The target is a bacterial RidA family protein: MPRDIIYTPKAAKPPPMYSQAVRAAGLVFVSGTAPTDPETGQFVGSTVQEQTRQCLTNIAAILEAAGSAMDKIVSVTIVLADEDDFAGMNEEYLRWFPANPPARQGAKLPARVPGLKVSIAAIAEA

The starting binder is a nanobody, numbered sequentially along its chain: QVQLQESGGGLVQPGGSLRLSCAASGDNFSLYDVGWYRQAPGHQRELVAVKMTNGNIYYTESVKGRFTISRDNARKMVYLQMNSLKPEDTAVYYCNAVEWLDGPWVGQYKRYWGQGTQVTVSS

Predicted structure:
């Protein structure tokens, strides 16, 4: 099966080291997605809740471009800058996955990025 | 940082062709994604094409097969070859470049814009 590189201007641009998503093997692999406004290139919001919402908004646009949807997500990776933000992240996250939530794992950001509180990756059915 | 200047716009009949050019000045041009946007009166600016530094290219659906984006890093130029032009392509066309602001965990970027060049497709 050939790999499809997914790109949409409705989500944050990816840097040259990776794609917004790759569709392969019946799945869509969405890269770690920052809470970046696609138009301005800046992080949206000063709270982890606002940033979680923007990450998931970007992921939704990427999945749409890939012919998928948020309800087809089977696995989520949450990467946080500060573990004290777990509760705030979960507050927003639960609004997006109210039933039959996907598998999930978490980690801390490997390096400090000023203003960045959360990054989210996902795998969805194609 | 980069400054961008477009040229090559004009009046053309339906079915005609134009080639837009965008001259960049500043350092690190080869590290920026480049692209073309357009804006018709009363409409929001829309993406036409982007050429990424990794070689990937995206075209909006309405121009696929008719427009070709290219770049010349040595001369710091971006081009848009526009063929089979339609009245719907009438707009101001803007050159765009994107600079990433963060270190190894890239999350933010800055856009640079040219002043625009008018393309008018009418009989």
């Amino acid at each position: 099966m050939p790999r499809d590189i997914i790109y949409t201007p409705k989500a944050a641009k990816p840097p040259p080291m990776y794609s917004q998503a790759v569709r392969a093997a019946g799945l869509v692999f969405v890269s770690g997605t920052a809470p970046t406004d696609p138009e301005t290139g800046q992080f949206v919001g000063s709270t982890v809740q606002e940033q979680t919402r923007q990450c998931l908004t970007n992921i939704a646009a990427i999945l749409e471009a890939a012919g998928s949807a948020m309800d087809k997500i089977v696995s989520v990776t949450i990467v946080l800058a500060d573990e004290d933000d777990f509760a705030g992240m979960n507050e927003e996250y639960l609004r997006w996955f109210p039933a039959n939530p996907p598998a999930r794992q978490g980690a801390k950001l490997p390096a400090r990025v000023p203003g960045l509180k959360v990054s989210i990756a996902a795998i969805a059915e194609a | 940082q980069v400054q961008l200047q477009e040229s090559g716009g004009g009046l053309v009949q339906p079915g005609g062709s134009l080639r837009l050019s965008c001259a960049a000045s500043g350092d690190n041009f080869s590290l920026y994604d480049v692209g073309w946007y357009r804006q018709a009166p009363g409409h929001q600016r829309e993406l036409v094409a982007v050429k990424m530094t990794n070689g990937n290219i995206y075209y909006t659906e309405s121009v696929k097969g008719r427009f070709t984006i290219s770049r010349d890093n040595a001369r710091k130029m971006v081009y848009l070859q526009m063929n089979s032009l339609k009245p719907e392509d009438t707009a101001v066309y803007y050159c765009n470049a994107v600079e990433w602001l963060d270190g190894p965990w890239v999350g933010q970027y800055k856009r640079y814009w040219g002043q625009g060049t008018q393309v008018t497709v009418s009989s």

All structures and binding outcomes here are computed by a model, and none is measured.

What happens when the binder's CDR3 takes D to P at position 102, G to Y at 107 and Y to S at 109? The candidate is a far poorer predicted binder, and the starting design remains the reference. Y109 originally lies against the target's K13, T36 and G41 and makes several hydrogen bonds to its backbone. Losing that ring may be costly, but the replacements come together and leave no reliable modelled complex to examine.

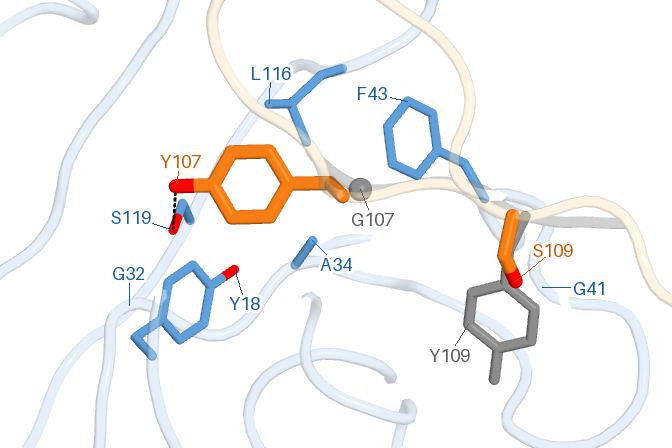
Y to S at 109 and G to Y at 107 near the target's Y18, G41, F43 and L116, with old side chains gray, new ones orange and target residues blue. Dashes in these pictures mark polar contacts in a single prediction; only those that persist from model to model count as bonds in the text.

How does M to T at position 52, in CDR2, fare? Predicted binding is about the same, so the reference stays. M52 touches the target's Y7, whereas the shorter threonine finds no lasting partner, suggesting that this contact adds little here.

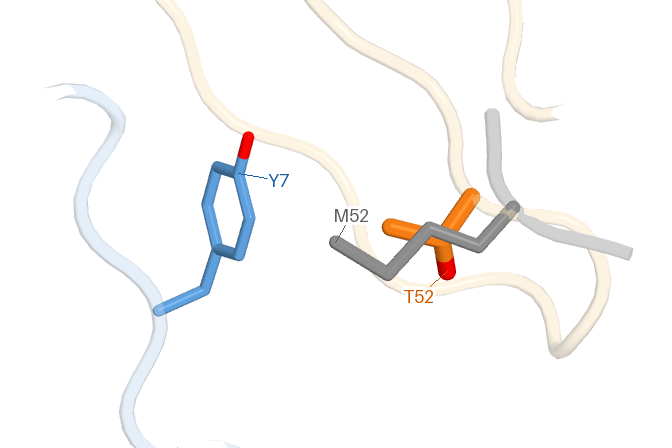
M to T at 52, beside the target's Y7.

What about T to I at position 53, W to F at 100 and D to Y at 102? This candidate is predicted to bind more tightly and becomes the reference. In CDR2, I53 rests on the target's P16, which threonine only grazed. In CDR3, F100 keeps tryptophan's contacts with target residues K13 through P16, and Y102 reaches M17, where aspartate had no partner. Covering this greasy loop plausibly helps, though the credit cannot be divided.

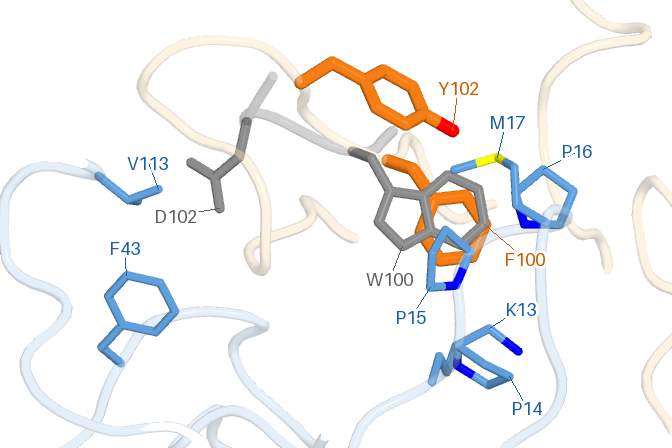
W to F at 100 and D to Y at 102, with the target's K13 through M17.

What does G to Y at position 107 do on its own? It gives a better predicted binder and is carried forward. The backbone hydrogen bond to the target's T36 survives, and the new ring settles against A34, F43 and L116. Filling that hydrophobic patch seems to outweigh the binder's Q108 losing its contact with Q42 and its hydrogen bond to F43.

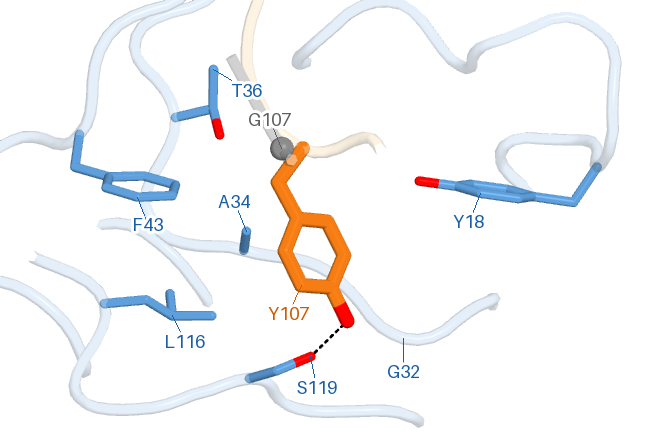
G to Y at 107, among the target's A34, T36, F43 and L116.

Where do D to Q at position 33, P to F at 104 and R to K at 111 lead? The candidate is expected to be a much weaker binder and is dropped. In CDR1, neutral Q33 gives up aspartate's salt bridge with the target's K13. In CDR3, F104 gains contact with P114, while K111 trades hydrogen bonds to the P38 and E39 backbone for a salt bridge with E39. Either polar loss could be responsible, but neither is isolated.

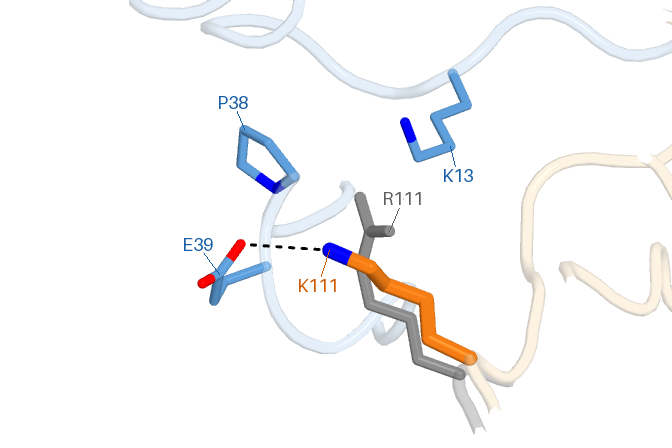
R to K at 111, with the target's K13, P38 and E39.

How does M to T at position 52 fare in the present reference? This time it is predicted to bind better, and it is kept. Threonine now maintains the contact with the target's Y7, and the binder's N54 gains one with P16. Earlier replacements may have shifted how CDR2 sits, which would explain why the same change has a different effect.

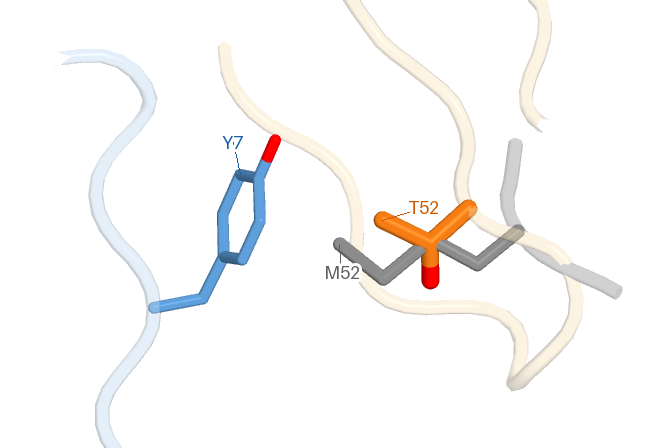
M to T at 52, next to the target's Y7.

What follows from N to G at position 28, in CDR1? The candidate is predicted to bind far more weakly, so N28 stays. Neither residue holds a contact with the target, and the mixed gains and losses elsewhere offer no clear explanation. Glycine might loosen the loop.

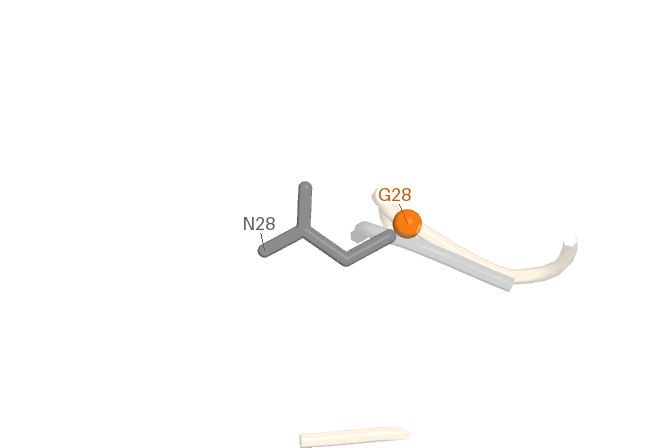
N to G at 28, with no target residue close enough to be drawn.

What if position 107 goes back from Y to G? The result is a poorer predicted binder, and tyrosine is retained. Glycine still hydrogen bonds to the target's T36 but leaves A34, F43 and L116 without the ring, supporting the idea that the side chain provides the benefit.

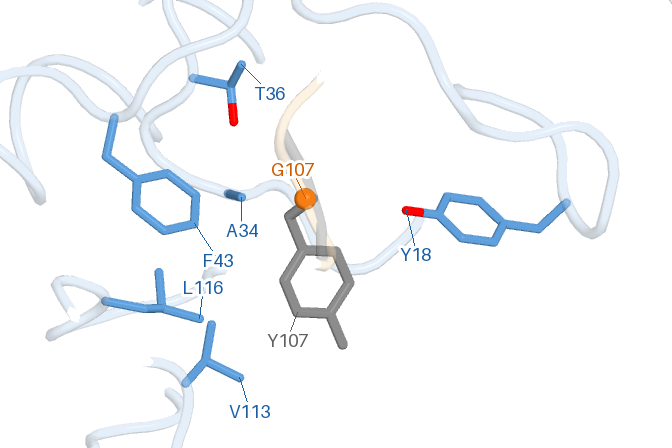
Y to G at 107, near the target's A34, T36, F43 and L116.

What comes of L to N at position 31, N to I at 56 and W to F at 105? Together they are expected to make a stronger binder, which becomes the reference. In CDR2, I56 presses against the target's Y7, which asparagine only brushed. Positions 31 in CDR1 and 105 in CDR3 have no stable contact before or after. A hydrophobic side chain on an aromatic ring is the visible gain, though the other replacements may contribute.

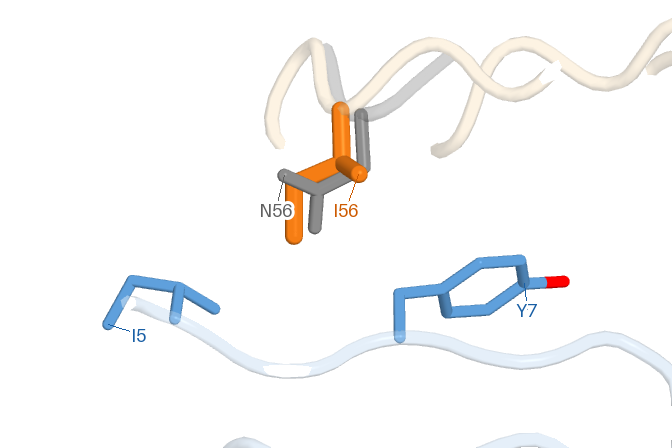
N to I at 56, with the target's I5 and Y7.

What is the effect of Y to R at position 109? Predicted binding is far worse, and the reference is unchanged. Tyrosine fits among the target's K13, T36, P38 and G41 and hydrogen bonds to the backbone of K13, P38 and G41. With arginine, the model cannot place the binder reliably. A flexible, charged chain probably cannot stand in for a flat ring with a hydroxyl.

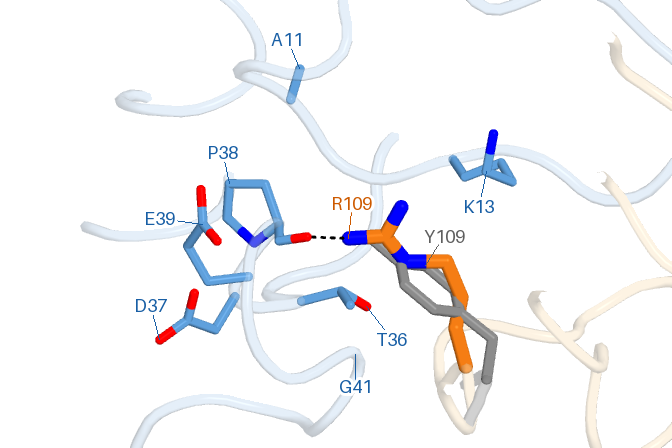
Y to R at 109, among the target's K13, T36, P38 and G41.

And F to L at position 100? This candidate is a much poorer predicted binder and is set aside. Phenylalanine covers the target's K13, P14 and P15, while leucine touches K13 and P16, and the binder's Y102 loses M17. Aromatic faces stack well on prolines, so hydrophobicity alone appears insufficient.

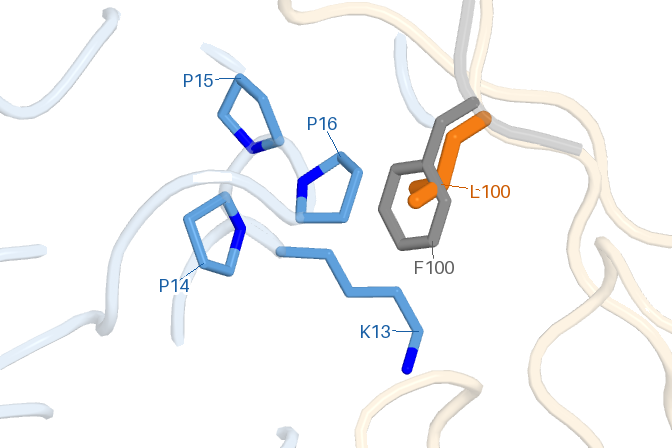
F to L at 100, with the target's K13, P14, P15 and P16.

How does I to W at position 53 compare? It is predicted to bind about as well, and I53 stays. Both side chains meet the target's P16, but with tryptophan the binder's N54 loses its hydrogen bond and contact there. Gains elsewhere may offset this.

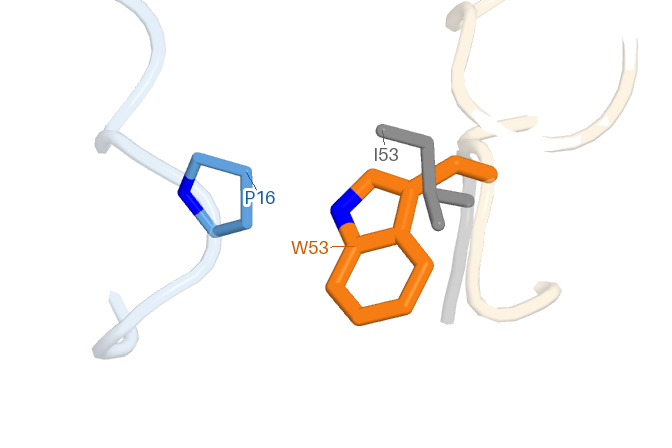
I to W at 53, beside the target's P16.

What does V to D at position 98, in CDR3, bring? The candidate is predicted to bind much more weakly and is not kept. Aspartate preserves valine's contact with the target's K13 and adds a salt bridge, but the binder's Y109 loses its hydrogen bond to K13, and V50 loses Y7. Burying a second acid by a lysine already paired with the binder's D33 may cost more than it returns.

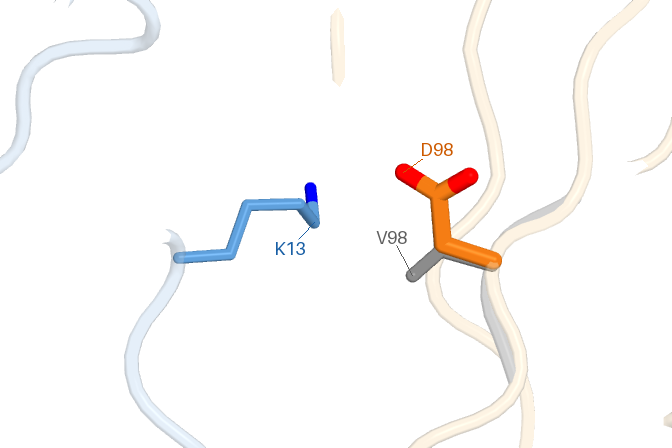
V to D at 98, next to the target's K13.

What if position 100 returns from F to W? Binding is predicted to be far worse, so phenylalanine remains. Tryptophan keeps the target's K13, P14 and P15, adds P16 and hydrogen bonds to the P14 backbone, while the binder's N54 loses its nonpolar contact with P16. These contacts hardly explain so large a drop; the bigger ring may crowd its neighbours.

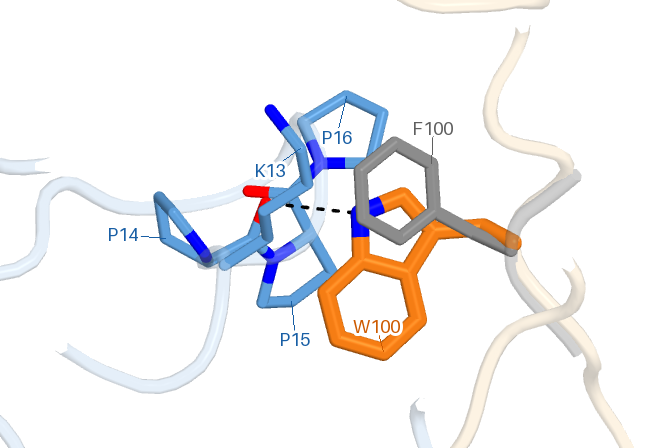
F to W at 100, with the target's K13, P14, P15 and P16.

How do N to Y at position 54, P to F at 104 and Y to N at 109 fare together? They make a far poorer predicted binder, and the reference stands. In the reference, N54 hydrogen bonds to the target's P16, P104 touches P114, and Y109 bridges K13 and the loop around P38. The candidate yields no dependable complex. Blame cannot be assigned, though the result resembles the other replacements of Y109.

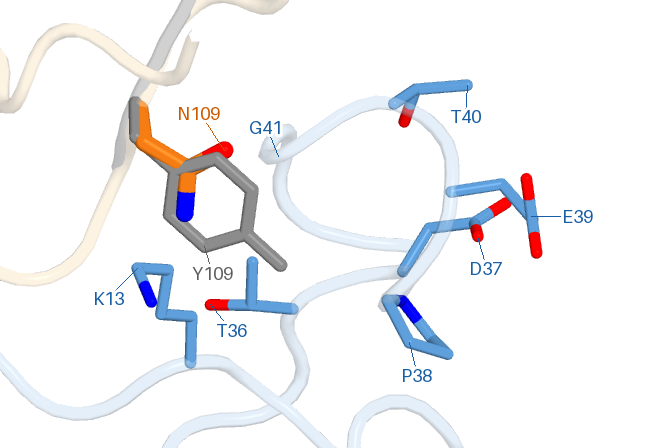
Y to N at 109, among the target's K13, T36, P38 and G41.

The best design carries N31, T52, I53, I56, F100, Y102, F105 and Y107, and is predicted to bind far better than the start, with a confidently modelled interface: QVQLQESGGGLVQPGGSLRLSCAASGDNFSNYDVGWYRQAPGHQRELVAVKTINGIIYYTESVKGRFTISRDNARKMVYLQMNSLKPEDTAVYYCNAVEFLYGPFVYQYKRYWGQGTQVTVSS

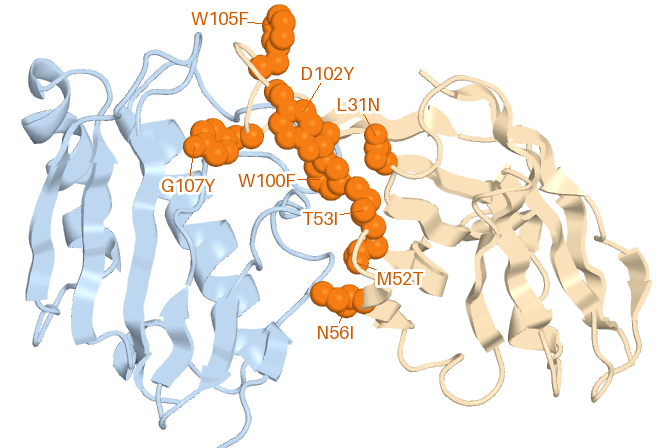
The final complex, with the target pale blue, the binder pale orange and side chains that differ from the start as orange spheres.

What does this target want from a binder? The predictions favor three aromatic residues in CDR3: Y109 between the target's K13 and its P38 loop, Y107 against A34, F43 and L116, and F100 along K13, P14 and P15, where both leucine and tryptophan fall well short. Around the target's K13, they favor nonpolar V98, with D33 supplying the salt bridge.

The best design also sets T52 and I56 against the target's Y7, I53 and N54 at P16, Y102 on M17 and R111 at the P38 and E39 backbone, although of these only T52 shows a benefit in isolation. The predictions argue against replacing Y109, adding an acid at 98 or putting glycine at 28 or 107, and they caution that an extra salt bridge or hydrogen bond can accompany a much weaker modelled binder.